The target was the DUF4376 domain-containing protein of Acinetobacter junii: MGYILIYQKDTGKILQCVEIPEEYYKDAAKDHEFIEVGGDTFKDATTYLGCVLKGVWRRLPDRPSIAHEYDYEIHEWVDKQTLDEIKQRVWIEIKQQREAAETGGFLFDGNLYDSDETSQRRILGADKFKVDQIEWTLKNNQVVKLTFDQLTKLQAALVEHISLCHQRARVARQKIDESSTIEELNQVKF

The starting binder was this nanobody, numbered sequentially along its chain: QVQLQESGGGLVQAGGSLRLSCAASGNTSGILATGWYRQAPGKEREFVAGIAFVDYTYYADSVKGRFTISRDNAKNTVYLQMNSLKPEDTAVYYCAVAFLVLSFREDSFDYWGQGTQVTVSS

Every structure and every effect on binding described here was a computed prediction about the interface, not a measurement.

## Step 1: V54->K

V54->K, in the binder's CDR2, was predicted to weaken binding sharply. The valine had rested against target Y24, D27 and A28, whereas the lysine variant could not be placed reliably on the target. Although D27 offered an opposite charge, a long, charged side chain probably fitted poorly where a compact, nonpolar one had sat. The starting design remained the incumbent.

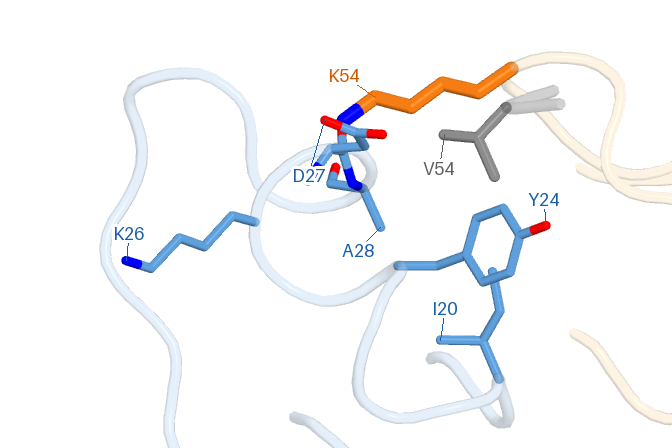
V54->K is overlaid on the earlier pose, with the old side chain in gray, the new one in orange and target residues, including Y24, D27 and A28, in blue. Dashes in these pictures mark polar contacts in a single prediction; the text goes by what most predictions agree on, which may be fewer bonds.

## Step 2: L32->Q/F53->L

The pair L32->Q/F53->L was predicted to be very harmful and was dropped. In the incumbent, L32 of CDR1 lay against target Q16, and F53 of CDR2 against target A28 and K30. With both replaced, no dependable binding arrangement emerged, and the damage could not be assigned to either substitution alone.

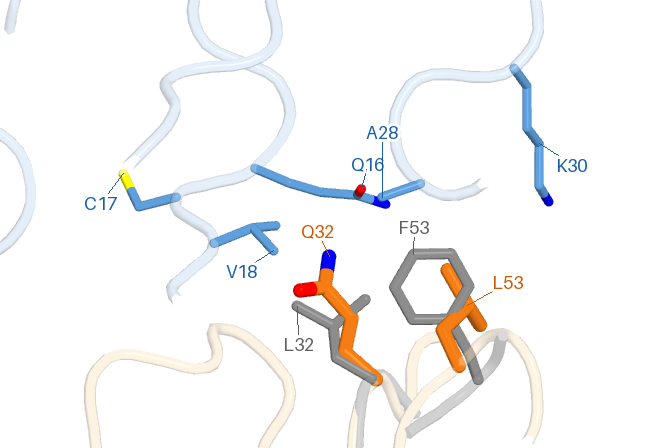
L32->Q/F53->L is overlaid on the earlier pose beside target Q16, V18, A28 and K30.

## Step 3: V101->L/R105->G

A large predicted weakening of binding followed V101->L/R105->G in CDR3. Binder V101 had nestled against target F42 and T46, while R105 only grazed target E19. The variant's placement was uncertain. Leucine may have been the wrong shape, or glycine may have loosened the loop, and neither was kept.

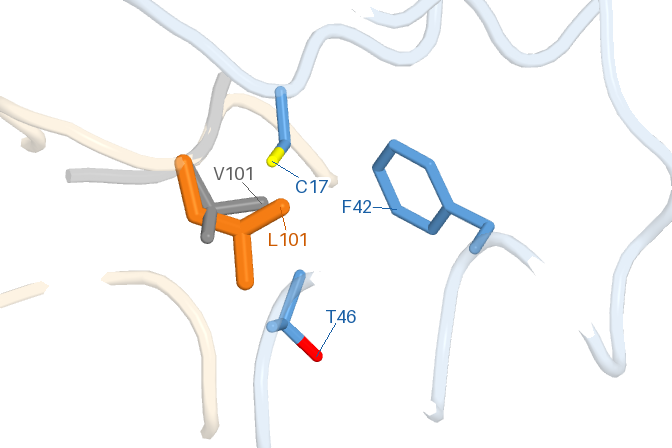
V101->L is shown with target C17, F42 and T46.

## Step 4: F53->S

F53->S, in CDR2, was predicted to be helpful, and the variant became the incumbent. Serine gave up the ring's contacts with target A28 and K30 and made no lasting ones itself. Elsewhere, however, binder Y56 reached target M1, binder V101 met target C17, and binder R105 formed a salt bridge with target E19. Removing the bulky ring may have let the rest of the interface settle, which suggests that a residue can touch the target without being an asset.

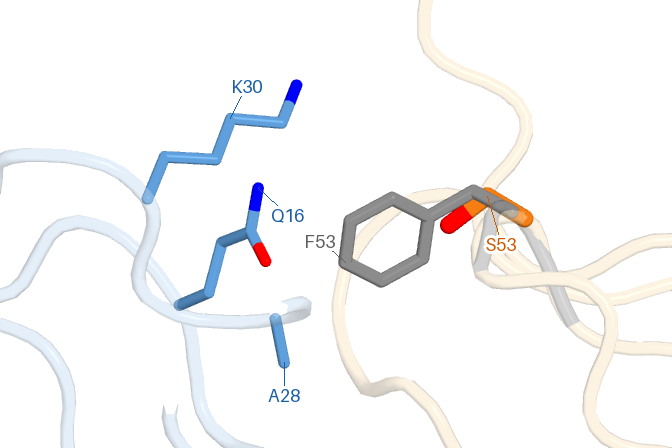
F53->S is shown with target Q16, A28 and K30.

## Step 5: L102->F

L102->F, in CDR3, was predicted to weaken binding greatly and was not carried forward. Like leucine, phenylalanine lay against target V18 and made main-chain hydrogen bonds with the backbone of target C17 and E19. The differences arose around it. Binder L100 gained a backbone bond to target C17, and binder S103 and F104 met target F42 and M1, respectively. Meanwhile binder V101 lost target F42, and the R105 salt bridge disappeared. The larger ring may have forced a less favorable arrangement of the loop, despite the new contacts.

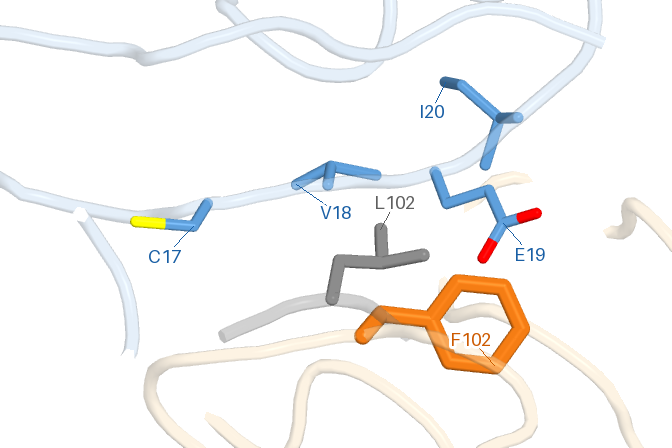
L102->F is shown beside target C17, V18, E19 and I20, with the old binder overlaid on the new pose.

## Step 6: V101->H

The CDR3 substitution V101->H was predicted to be harmful, so the incumbent stood. Histidine kept valine's contacts with target C17 and T46 but not with F42, and binder V54 also parted from target Y24. A flat, polar ring seemed a poor replacement for a small, branched hydrocarbon.

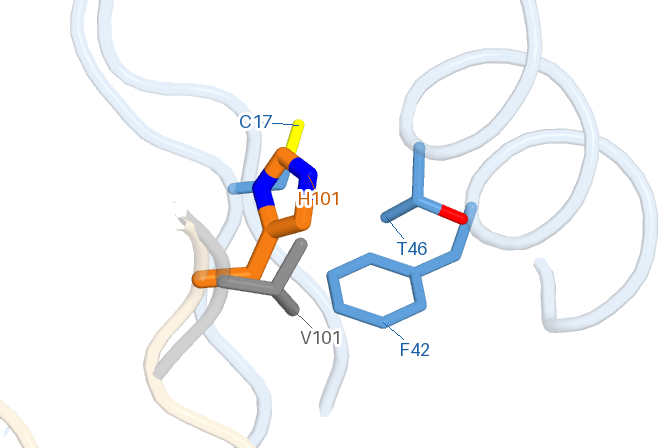
V101->H is shown with target C17, F42 and T46.

## Step 7: L100->R

L100->R, also in CDR3, was predicted to strengthen binding. Leucine had only brushed target C17, whereas the arginine residue hydrogen-bonded through its backbone to target Q16, and the binder shifted on the target. Because that bond used the main chain, the benefit may have come from repositioning more than from the new charge. The incumbent now carried F53->S/L100->R.

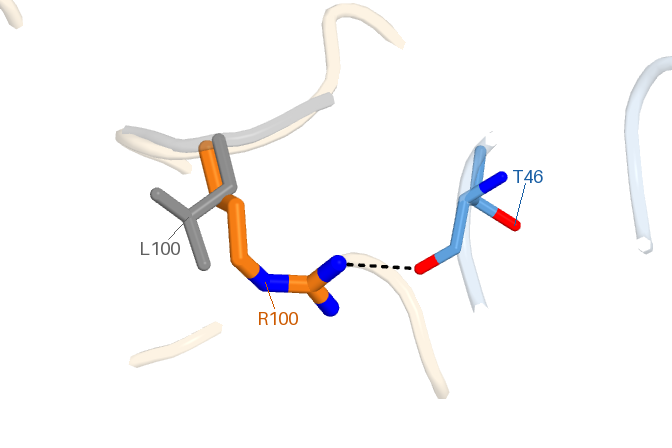
L100->R is shown with target T46.

## Step 8: V101->Y/S103->N

Predicted binding was much weaker with V101->Y/S103->N in CDR3, and both were discarded. Tyrosine still met target C17 and T46 but lost F42. Asparagine touched F42 instead, giving up the hydrogen bond from serine to target E19. The binder moved, adding contact between its L32 and target V18, along with hydrogen bonds from its Y58 to the backbone of target E19 and from its F99 backbone to target Q16. These gains evidently did not compensate, though the two substitutions' effects could not be separated.

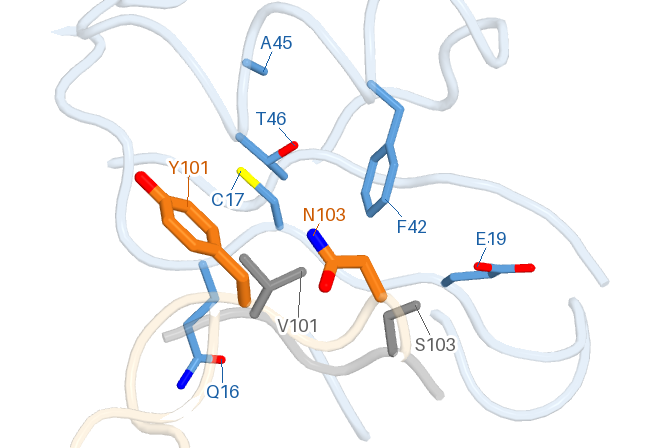
V101->Y/S103->N is shown with target residues including C17, E19, F42 and T46.

## Step 9: Y56->R

Y56->R, in CDR2, was predicted to be severely harmful, leaving the incumbent in place. The tyrosine had spread across target M1, I20, P21 and Y24, and with arginine no convincing complex was obtained. That largely nonpolar patch probably suited an aromatic face much better than a flexible, charged chain.

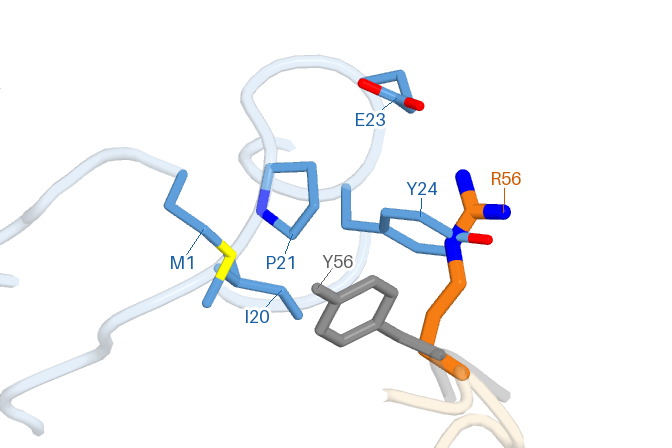
Y56->R is overlaid on the earlier pose beside target M1, I20, P21, E23 and Y24.

## Step 10: D55->I

The neighboring CDR2 substitution D55->I was predicted to weaken binding substantially and was rejected. Aspartate and isoleucine each made only glancing contact with target Y24, although the binder's position changed. The contacts did not explain the loss.

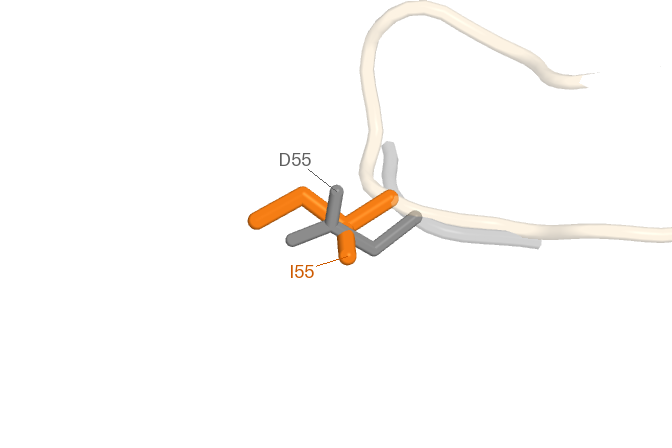
D55->I is shown with no target residue close enough to be drawn.

## Step 11: Y56->K

With Y56->K, the predicted harm was large, and tyrosine stayed. The ring's contacts with target M1, I20, P21 and Y24 gave way to a complex too uncertain to interpret. Lysine and arginine had now fared alike, supporting the inference that this patch preferred a ring to a positive charge.

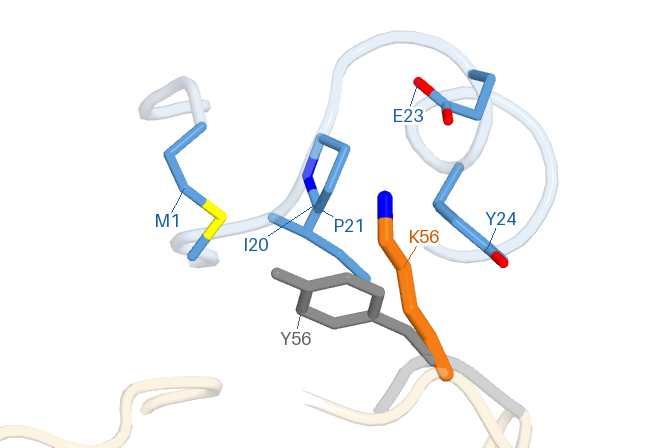
Y56->K is overlaid on the earlier pose beside target M1, I20, P21, E23 and Y24.

## Step 12: V54->H

V54->H was predicted to be very harmful and was set aside. Valine had fitted against the helical target residues Y24, D27 and A28, but the histidine variant had no trustworthy placement. Together with the lysine result in step 1, this suggested little tolerance for larger, more polar side chains here.

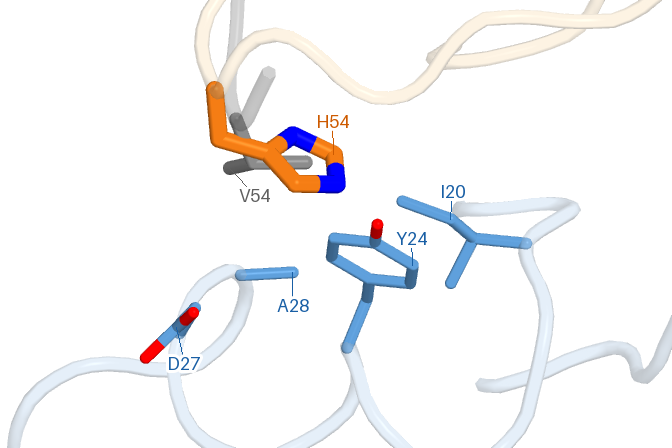
V54->H is overlaid on the earlier pose beside target I20, Y24, D27 and A28.

## Step 13: V101->G

V101->G brought a steep drop in predicted binding, and the incumbent held. It removed the side chain that had touched target C17, F42 and T46, leaving the binding mode unresolved. Glycine offers almost no nonpolar surface and makes a backbone more flexible, and either property could have mattered.

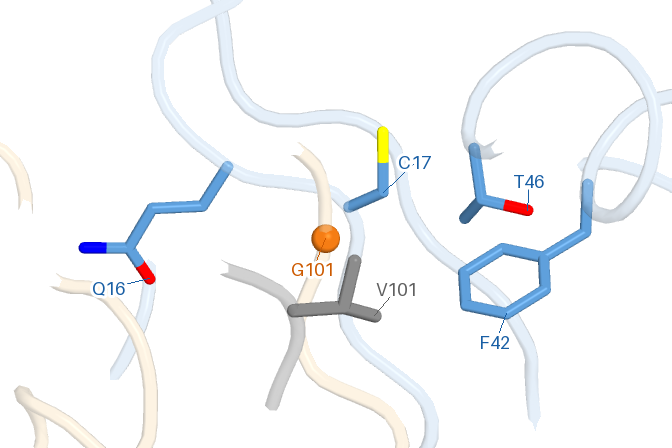
V101->G is shown with target Q16, C17, F42 and T46.

## Step 14: V101->K

V101->K was predicted to weaken binding drastically, so valine was retained. In place of its contacts with target C17, F42 and T46, there was no reliable fit. Burying a charge without a partner is costly, and lysine's length may have added to the problem. Smaller and larger replacements had both done poorly, pointing to a preference for valine's size and shape.

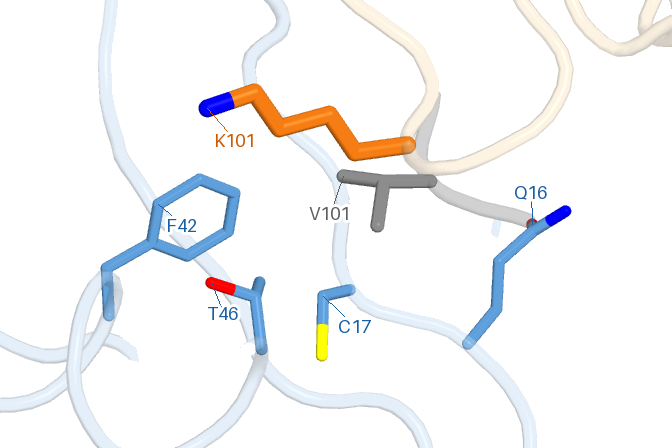
V101->K is shown with target Q16, C17, F42 and T46.

## Step 15: Y58->K/R105->K

Y58->K/R105->K, spanning CDR2 and CDR3, was predicted to be helpful, and both joined the incumbent. Binder position 58 had no persistent target contact before or after. At 105, lysine gave up arginine's hydrogen bond to target Y3 and its salt bridge with target E19. The binder shifted, and its R100 gained a main-chain hydrogen bond with the backbone of target C17. At the same time, binder Y56 lost target M1, and binder V101 lost target C17 and F42. Better backbone pairing may have outweighed these losses, but neither substitution could be credited individually.

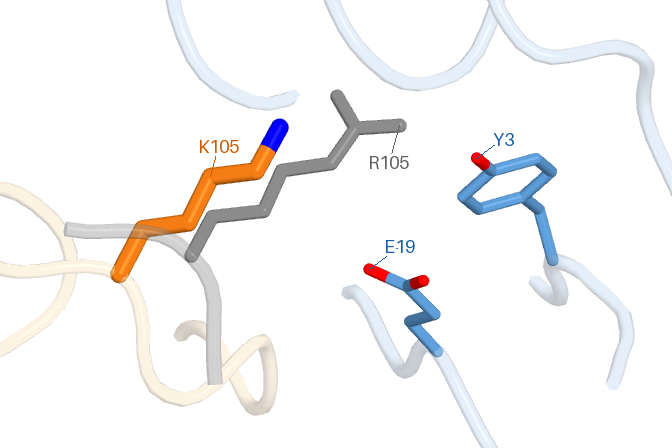
R105->K is shown with target Y3 and E19.

## Step 16: L102->F

L102->F, repeated on the updated incumbent, was again predicted to be very harmful and was not kept. The backbone bonds to target C17 and E19 and the contact with target V18 all persisted, and binder V54 even gained target A28. The contacts did not account for the result, but the same outcome in two backgrounds suggested that leucine suited this site better than a rigid ring.

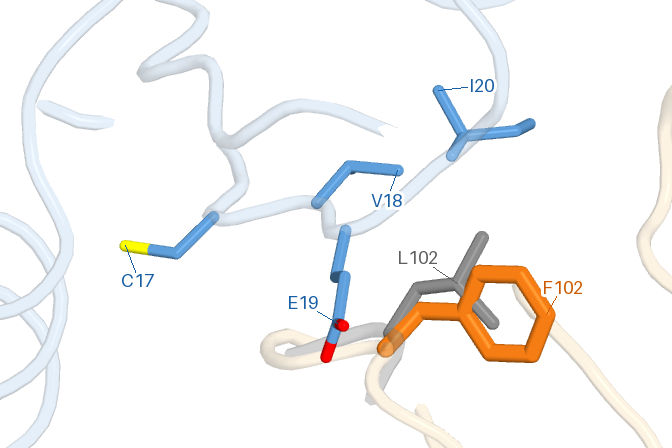
L102->F is shown with target C17, V18, E19 and I20.

## The resulting design

The best design was the incumbent from step 15, carrying F53->S/Y58->K/L100->R/R105->K. It was predicted to bind far better than the starting nanobody, with a confidently modelled interface.

Its sequence was: QVQLQESGGGLVQAGGSLRLSCAASGNTSGILATGWYRQAPGKEREFVAGIASVDYTKYADSVKGRFTISRDNAKNTVYLQMNSLKPEDTAVYYCAVAFRVLSFKEDSFDYWGQGTQVTVSS

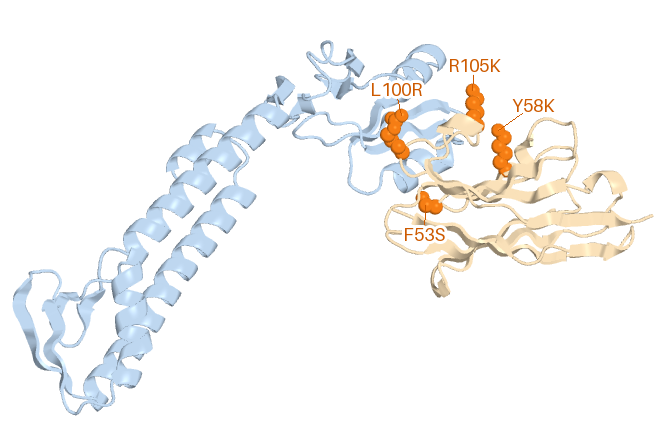
The whole final complex is shown with the target in pale blue, the binder in pale orange and the side chains that differ from the start as orange spheres.

## What the predictions favored

The predictions favored a binder whose CDR3 paired with the target's strand, backbone to backbone. Binder R100 bonded in this way to target C17, and L102 to target C17 and E19, while R100 also hydrogen-bonded to the backbone of target T46. Arginine was preferred to leucine at 100, and leucine to phenylalanine at 102, where the side chain met target V18.

Around that pairing, the favored side chains were largely nonpolar. They were a compact valine at 101 against target T46, another valine at 54 against target Y24 and D27, and an aromatic tyrosine at 56 across target I20, P21 and Y24. Binder L32 covered target Q16 and V18, although it was never changed alone. Away from direct contact, the predictions preferred a small serine at 53, aspartate over isoleucine at 55, and the lysines at 58 and 105 as a pair.

They argued against lysine or histidine at binder position 54, a positive charge in place of the ring at 56, glycine or larger polar residues at 101, and phenylalanine at 102. The substitutions predicted to help all lay around these core positions and left their side chains unchanged.